# An antibody Fv against the pilus assembly protein PilL

The starting design was an antibody Fv modelled against the type IV pilus assembly protein PilL of *Desulfofervidus auxilii*, sitting mainly on its CDR-H2, CDR-L1 and CDR-L3 loops. All structures and effects described here came from computation, not experiment.

Target sequence: MRKRWLCLTFIGIMLFFLTHTGFTHGHYYFNGKVNAISKGYINVSGKDFYITQDCRVAIHKKVNGAFFENPASLRDIKIGDWVTVKVIGNLVTEILIERYKR

Starting design: VH: EVQLLESGGGLVQPGGSLRLSCAASGFTFSDYDMSWVRQAPGKGLELVSDILSKKKAGATYYSDSVKDRFTISRDDSKNTLYLQMNSLRAEDTAVYYCTVSRDDAMAYWGQGTLVTVSS VL: DIQLTQSPSSLSASVGDRVTITCRASQSLDTLPIINLHWYQQKPGKAPKLLIYRVSNLQSGVPSRFSGSGSGTDFTLTISSLQPEDFATYYCQHTEVIWSTFGGGTKVEIK

A model of the two together, with the target as the first chain:
């Protein structure tokens, strides 16, 4: 319990400085339409994101009324796809391609 | 005129460390993605590491063979690219090239610096 | 990851010959609007030099006898009339969103 609180205190201090420079702690999700994708970069509904090396990609499908999440790669992303990105700071660590919406 | 000059190569024992430098001129350094590419004697080209432009938050990528041993960095104020190589192995023996990318192609290459890892 | 297989691994040709080198990708490269498939020339003891970027675009200062084409998984570099200075090793390379791969190379030698 004490070790966890010490870690949270250090993380809290770093997050405070990062939010003053435009960074945030933890993660949030953002979804939208892919407008562009290139080396290290994706634009989702007009917002720019930067892709980490270990970024996980998956496809959300609906088959016979059931949802499935299948492993995928960055090459499976097409312009116009609807995606949900997991964002930590200004970096994308996960991209979920929503193929059941289109 | 774009110029790239690598330095810091040499002979080192397994487990040793080296730091490569690439001095750059003739372009706005911070605007471009840069890479280290190596070529073992008599072999093909292998991408070692990327460091992306300032616009792309300086993101770094590594080959699996060097991940956690090598660290790419750049100093945009000195127009210099670096490669810190730790825990060197015999298979790291190669000529190391500094490259600048334009249109996602490696448009300009340095002359290379030789790293030899031998006991 | 995408693997690039070049063929042939080596060839012998005479000055004036038409030379064609093939690069085959393990998966189609047409999934993005821009195909980042590039060609480089390397002479012995020298650094590689960009010839062709994005399939068919000639890099500045490269002679017009060099051309590139292809789509899907199959790409070619063509030298329309081989010159003495063209004896070298040629590499294809693909740039993905996170990583880049090189082909194994094609050595062009004097017959």
């Amino acid at each position: 319990m004490r070790k966890r609180w010490l870690c949270l205190t250090f993380i809290g201090i770093m997050l405070f400085f990062l939010t003053h420079t435009g960074f945030t702690h933890g993660h949030y999700y953002f979804n939208g339409k892919v407008n562009a994708i290139s080396k290290g970069y994706i634009n989702v509904s007009g917002k720019d994101f930067y892709i980490t090396q270990d970024c996980r990609v998956a496809i959300h499908k609906k088959v016979n009324g059931a949802f499935f999440e299948n492993p995928a790669s960055l090459r499976d992303i097409k312009i116009g796809d609807w995606v949900t990105v997991k964002v930590i700071g200004n970096l994308v660590t996960e991209i979920l391609i929503e193929r059941y919406k289109r | 005129e774009v110029q790239l000059l690598e330095s810091g190569g040499g002979l080192v024992q397994p487990g040793g460390s080296l730091r490569l430098s690439c001095a750059a001129s003739g372009f706005t350094f911070s605007d471009y993605d840069m890479s280290w590419v190596r070529q073992a004697p008599g072999k093909g080209l292998e991408l070692v590491s990327d460091i992306l432009s300032k616009k792309k938050a300086g993101a770094t990528y590594y080959s699996d063979s060097v991940k956690d041993r090598f660290t790419i960095s750049r100093d945009d104020s000195k127009n210099t690219l670096y490669l810190q190589m730790n825990s060197l192995r015999a298979e790291d023996t190669a000529v190391y090239y500094c490259t600048v990318s334009r249109d996602d192609a490696m448009a300009y290459w340095g002359q290379g610096t030789l790293v030899t890892v031998s006991s | 990851d995408i693997q690039l297989t070049q063929s042939p691994s080596s060839l012998s040709a005479s000055v004036g010959d038409r030379v064609t080198i093939t690069c085959r990708a393990s998966q189609s490269l047409d999934t993005l609007p821009i195909i980042n498939l590039h060609w480089y020339q390397q002479k012995p003891g020298k650094a590689p030099k960009l010839l062709i970027y994005r399939v068919s675009n000639l890099q500045s200062g490269v002679p017009s006898r060099f051309s590139g084409s292809g789509s899907g998984t199959d790409f070619t570099l063509t030298i329309s009339s081989l010159q003495p200075e063209d004896f070298a090793t040629y590499y294809c390379q693909h740039t993905e969103v996170i990583w880049s791969t090189f082909g194994g190379g094609t050595k062009v030698e004097i017959k």

H: and L: mark the binder's heavy and light chains, each numbered sequentially, and unprefixed residues are the target's.

Target Lys39 formed a salt bridge with H:Asp50 and lay against H:Leu52 and H:Tyr61. Arg75, on a target helix, paired with L:Glu96 and hydrogen-bonded to L:Gln27. L:Val97 and L:Ile98 covered hydrophobic Ile37, Ile51 and Leu74, while framework H:Lys67 paired with Asp54.

## The heavy chain around Lys39

Step 1 mutated H:aspartate 33 to arginine, and the starting design was predicted to remain by far the better binder. This CDR-H1 aspartate had only grazed Lys39, and the mutant could not be placed reliably. A bulky positive side chain beside a lysine was plausibly repulsive.

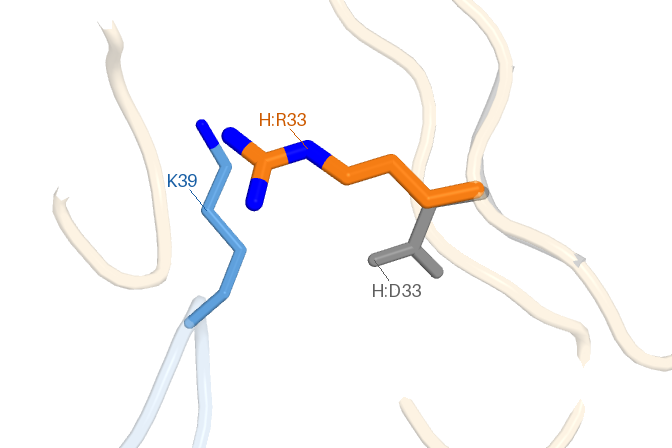
H:aspartate 33 to arginine near Lys39, laid onto the earlier pose, with the old side chain gray, the new one orange and target residues blue. Each close-up shows one of several predicted models, with close polar atoms joined by dashes; some don't hold up in repeat predictions, and the text doesn't count them.

Step 2 changed H:leucine 52 to serine, and the modelled hold on the target loosened sharply. The CDR-H2 leucine had rested against Lys39, and no dependable complex emerged with serine. Lysine has a long hydrocarbon stem, which a small polar residue probably could not cover.

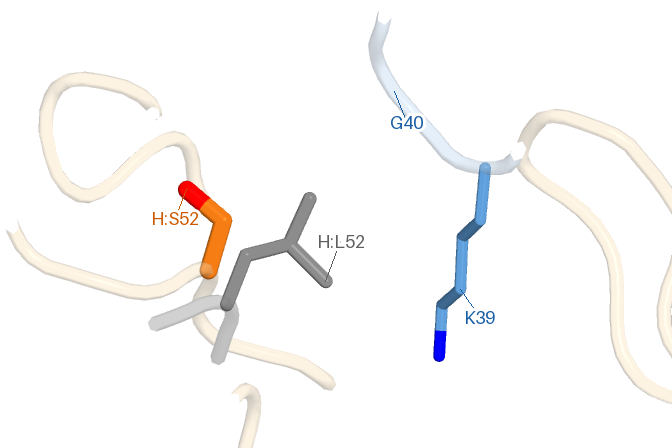
H:leucine 52 to serine, beside Lys39 and Gly40.

In step 3, H:lysine 56 to tryptophan rendered the binder far less potent in the prediction. The lysine had lain along Tyr50 and hydrogen-bonded to the Lys39 backbone. The mutant's placement was uncertain, but a rigid indole likely could not reproduce that flexible reach.

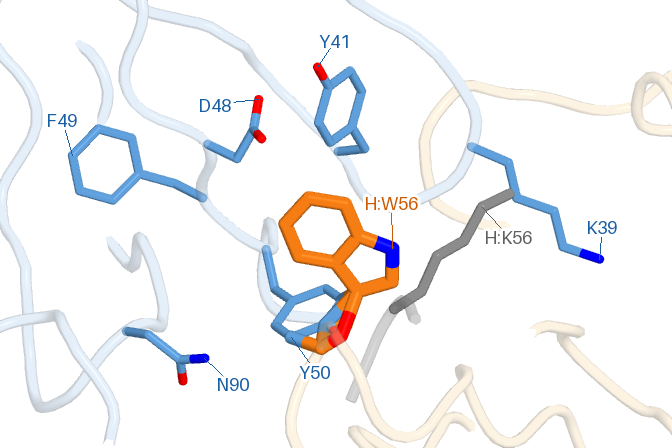
H:lysine 56 to tryptophan, among residues including Lys39, Tyr41 and Tyr50.

## The light-chain loops, Arg75 and the hydrophobic patch

Step 4 combined L:leucine 32 to aspartate with L:glutamate 96 to aspartate, and predicted binding was enhanced. In CDR-L1, L:Asp32 traded the leucine's contact with Ile37 for a salt bridge to Arg75. In CDR-L3, L:Asp96 kept the bridge to Arg75 and also packed against it. L:Thr31 gained a hydrogen bond to Lys78, while L:Gln27 lost its bond to Arg75. Flanking the arginine with carboxylates probably helped, although this step could not divide the credit. Both mutations were carried forward.

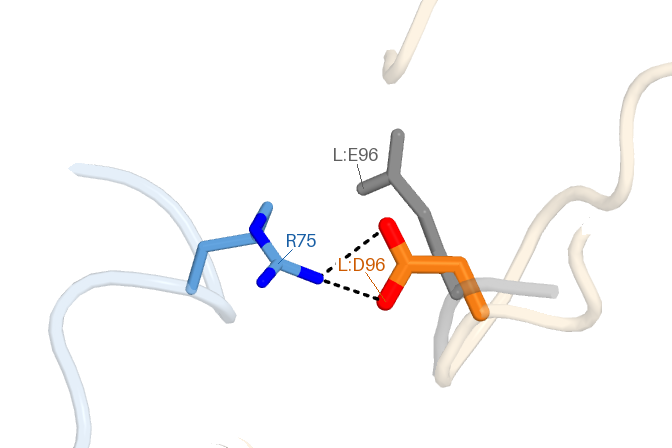
L:glutamate 96 to aspartate, next to Arg75.

Step 5 mutated L:tryptophan 99 to tyrosine, and the variant was computed to outperform the best design so far. Either ring merely brushed Gln53, so direct contact did not explain the gain. Neighbouring L:Ser100 acquired a hydrogen bond to Lys39, perhaps because the smaller ring let CDR-L3 settle differently. The tyrosine was kept.

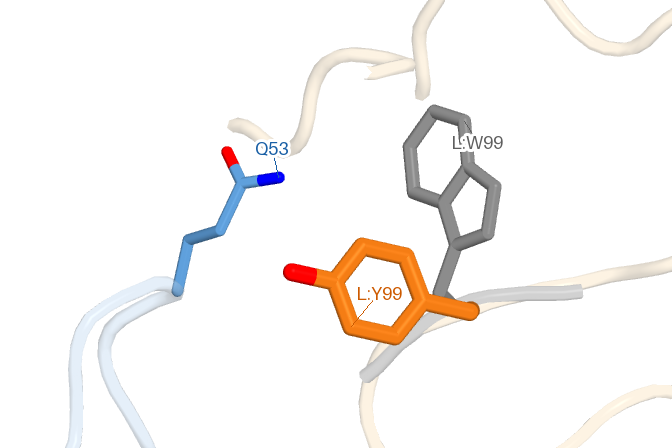
L:tryptophan 99 to tyrosine, near Gln53.

Step 6 paired L:aspartate 32 to tryptophan with L:aspartate 96 to alanine, and the predicted grip became much looser. The tryptophan lay against Ile37, the alanine hardly reached Lys39, and neither retained a salt bridge to Arg75. L:Gln27 regained its hydrogen bond there, while L:Thr95 lost its packing against Lys39. Removing the charge pairing was the likely cost, though neither mutation could be blamed alone.

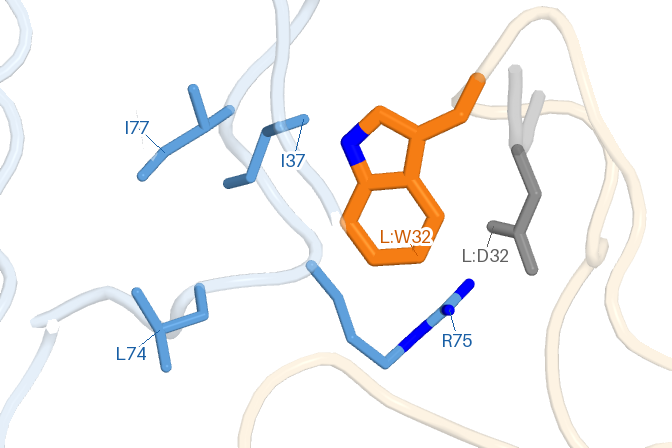
L:aspartate 32 to tryptophan, with Ile37, Leu74, Arg75 and Ile77.

In step 7, L:aspartate 96 to valine made the binder much less potent in the model. The aspartate had given Arg75 both packing and a countercharge, and the valine variant found no trustworthy position. With L:Asp32 still present, this suggested that the CDR-L1 acid was insufficient by itself.

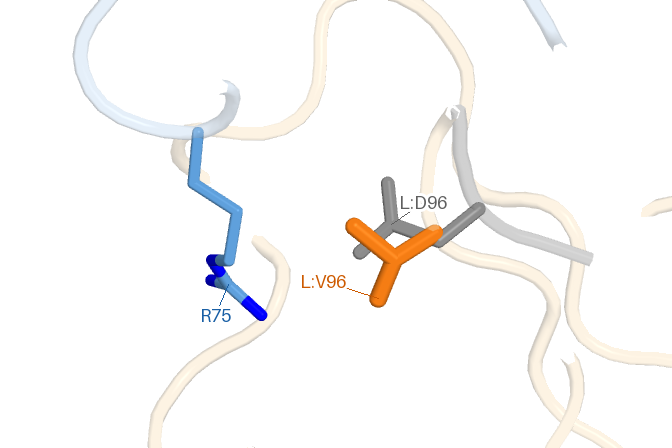
L:aspartate 96 to valine, beside Arg75.

With L:serine 28 to arginine applied in step 8, computed binding was greatly reduced. The CDR-L1 serine had scarcely met Arg75, whereas the new residue hydrogen-bonded to it through its own backbone. That added contact did not explain the loss, but extra positive charge near Arg75 might have.

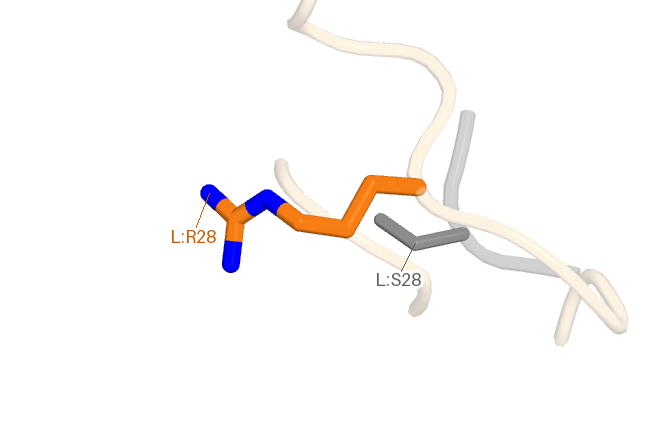
L:serine 28 to arginine, with no target residue close enough to draw.

Step 9 mutated L:aspartate 96 to isoleucine, and the best design so far stayed far ahead in predicted binding. The mutant gave no reliable complex to inspect. Like valine, isoleucine is branched and uncharged, so it presumably failed to replace the salt bridge to Arg75.

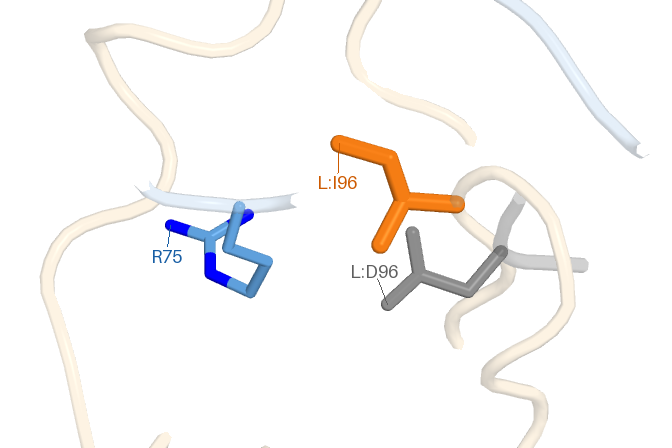
L:aspartate 96 to isoleucine, beside Arg75.

Step 10 changed L:isoleucine 98 to alanine, and the expected hold weakened drastically. The isoleucine had nestled against Ile51, Gln53 and Leu74. The alanine variant could not be positioned with confidence, probably because a methyl group left this largely hydrophobic patch unfilled.

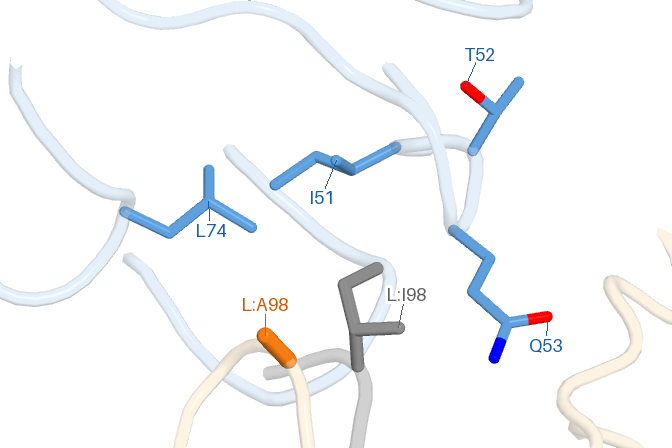
L:isoleucine 98 to alanine, with Ile51, Thr52, Gln53 and Leu74.

In step 11, L:proline 33 to isoleucine lowered the binder's predicted potency. Both residues rested on Ile79, so the contacts offered no explanation. Proline restricts the backbone and may have helped shape CDR-L1 next to L:Asp32.

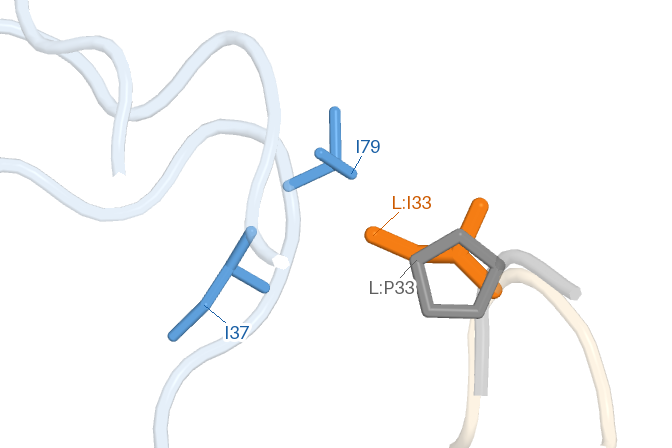
L:proline 33 to isoleucine, near Ile37 and Ile79.

## The surroundings of Lys39 and Arg75

Step 12 applied H:aspartate 33 to glutamate together with H:aspartate 50 to proline, and modelled binding fell steeply. H:Asp33 had been peripheral, but H:Asp50 had packed against Lys39 and paired with its charge. No credible arrangement emerged for the mutant. Proline removed that acid and could have distorted the backbone, though its effect was not separated from the glutamate's.

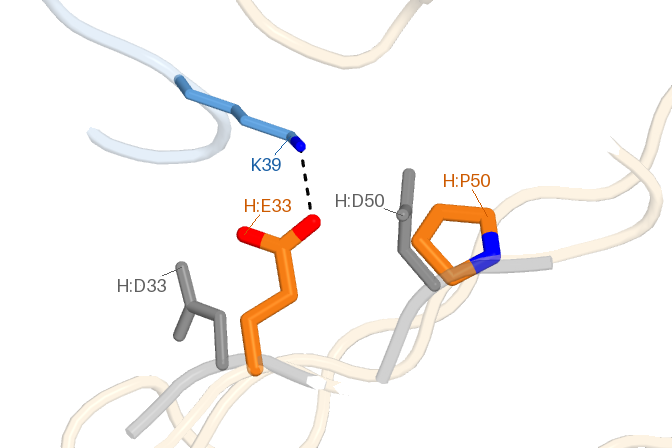
H:aspartate 33 to glutamate and H:aspartate 50 to proline, around Lys39.

Step 13 mutated L:glutamine 27 to tryptophan, leaving the best design so far the better predicted binder. The glutamine by now only skimmed Arg75, whereas tryptophan packed against it. However, L:Asp32 lost its salt bridge, and L:Ile2 and L:Asp96 lost their packing on that arginine. The ring apparently displaced more useful partners.

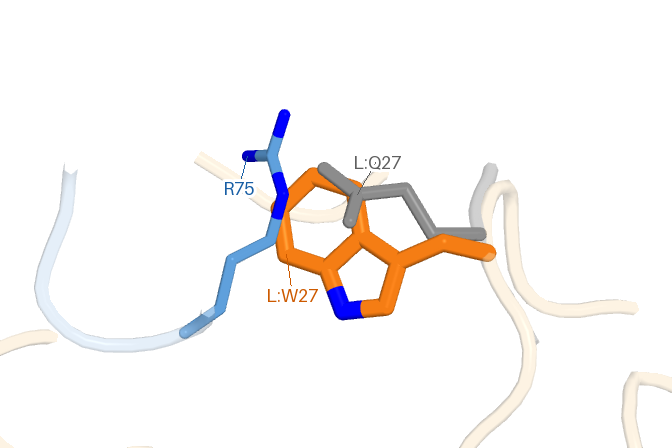
L:glutamine 27 to tryptophan, next to Arg75.

Step 14 returned L:aspartate 96 to glutamate, and the computed hold loosened. Glutamate preserved both packing and salt bridge with Arg75, and L:Ser28 added a backbone hydrogen bond to it, so the contacts did not account for the decline. With L:Asp32 present, the shorter acid perhaps fitted with less strain.

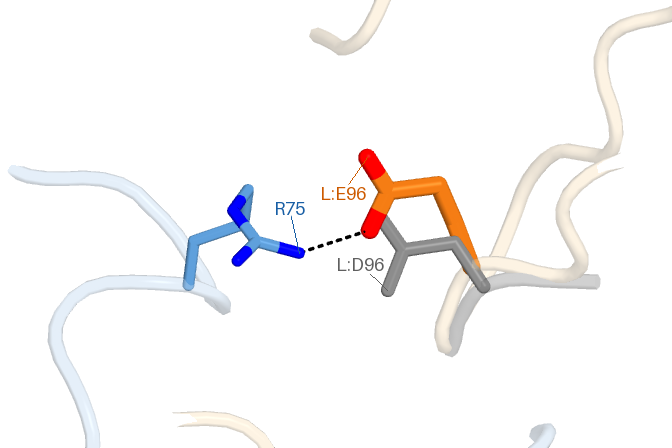
L:aspartate 96 to glutamate, beside Arg75.

In step 15, L:threonine 95 to leucine left the binder less potent by prediction. Either CDR-L3 side chain lay against Lys39, and L:Ser28 gained a backbone hydrogen bond to Arg75. But Lys39 lost its packing with H:Tyr61 and its hydrogen bond with L:Ser100, and L:Val97 came away from Ser38. The larger leucine probably crowded the site.

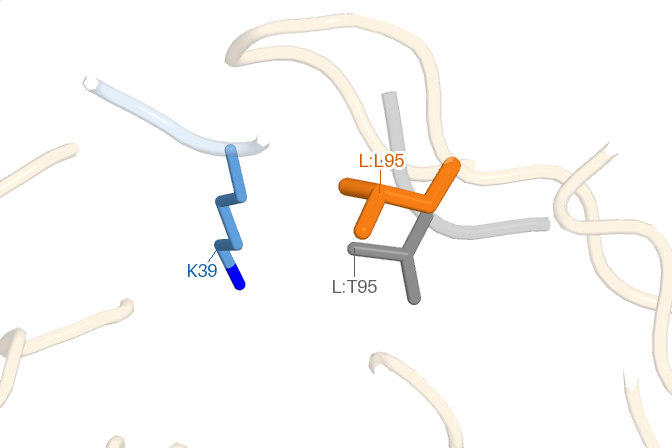
L:threonine 95 to leucine, next to Lys39.

## The Tyr50 edge and the Arg75 helix

With H:alanine 57 to glutamate applied in step 16, predicted binding improved. The CDR-H2 alanine had hardly reached Tyr50 and Leu91, while glutamate packed against both. No salt bridge appeared, so the benefit plausibly came from length more than charge. This mutation joined the best design so far.

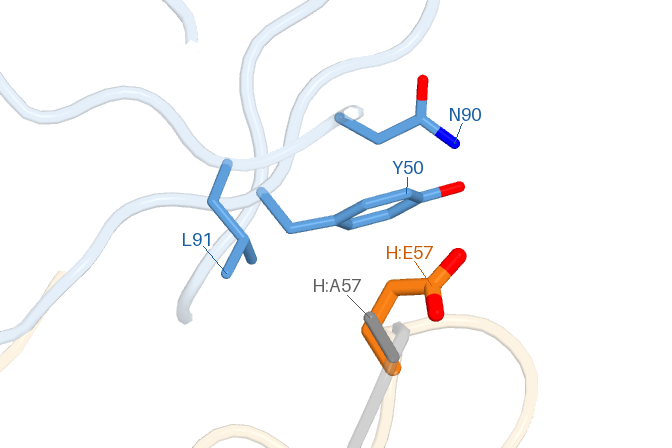
H:alanine 57 to glutamate, with Tyr50, Asn90 and Leu91.

Step 17 mutated L:aspartate 96 to phenylalanine, and the best design so far was computed to remain much the stronger binder. The ring lay against Leu74 and Arg75, but the salt bridge was gone. Elsewhere, H:Leu52 met Gly40, H:Asp104 met Lys39 and the L:Ser28 backbone bonded to Arg75, while packing was lost between H:Tyr61 and Lys39, L:Thr31 and Lys78, and L:Pro33 and Ile79. Hydrophobic bulk again seemed a poor substitute for the acid.

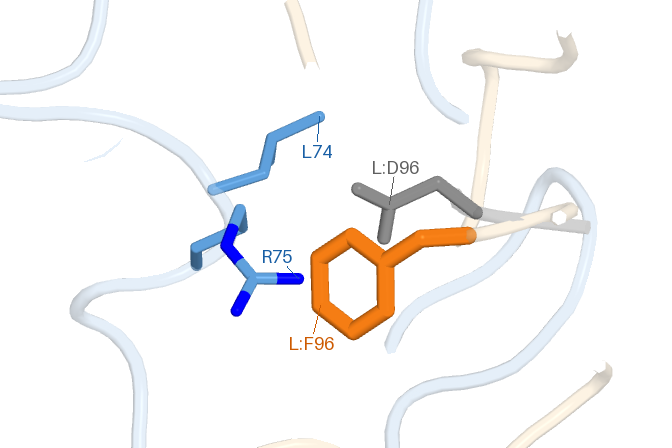
L:aspartate 96 to phenylalanine, beside Leu74 and Arg75.

## The whole interface

The best design overall came from step 16 and was predicted to bind far better than the start, with a confidently modelled interface. It carried L:leucine 32 to aspartate, L:glutamate 96 to aspartate, L:tryptophan 99 to tyrosine and H:alanine 57 to glutamate.

Final design: VH: EVQLLESGGGLVQPGGSLRLSCAASGFTFSDYDMSWVRQAPGKGLELVSDILSKKKEGATYYSDSVKDRFTISRDDSKNTLYLQMNSLRAEDTAVYYCTVSRDDAMAYWGQGTLVTVSS VL: DIQLTQSPSSLSASVGDRVTITCRASQSLDTDPIINLHWYQQKPGKAPKLLIYRVSNLQSGVPSRFSGSGSGTDFTLTISSLQPEDFATYYCQHTDVIYSTFGGGTKVEIK

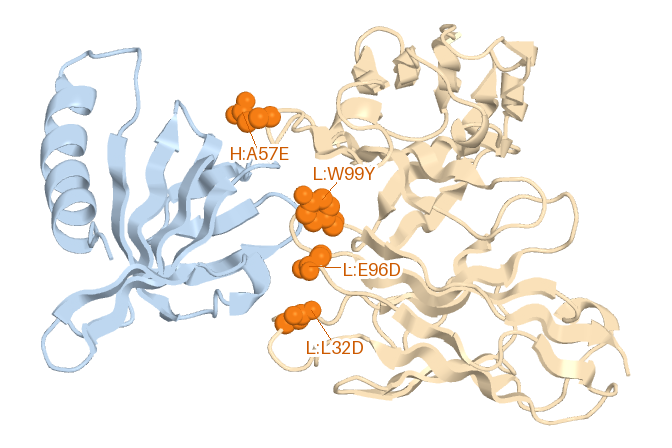
The final complex, with the target pale blue, the binder pale orange and side chains that differ from the start as orange spheres.

The predictions favored acids facing the target's basic residues: H:Asp50 at Lys39, and L:Asp32 with L:Asp96 at Arg75. At L:96, aspartate beat glutamate, and hydrophobic replacements fared far worse.

Around those charges, they favored aliphatic bulk at H:Leu52 and L:Ile98, a flexible hydrogen-bond donor at H:Lys56, and enough length at H:Glu57 to reach Tyr50 and Leu91. L:Pro33, L:Thr95 and L:Tyr99 were each preferred to the larger residue compared. H:Tyr61 and L:Val97 also carried the modelled interface but were never varied.

They disfavored arginine at H:33 or L:28, near the target's own positive charges, as well as trimming the main packing residues or adding bulk that displaced the existing partners of Lys39 and Arg75.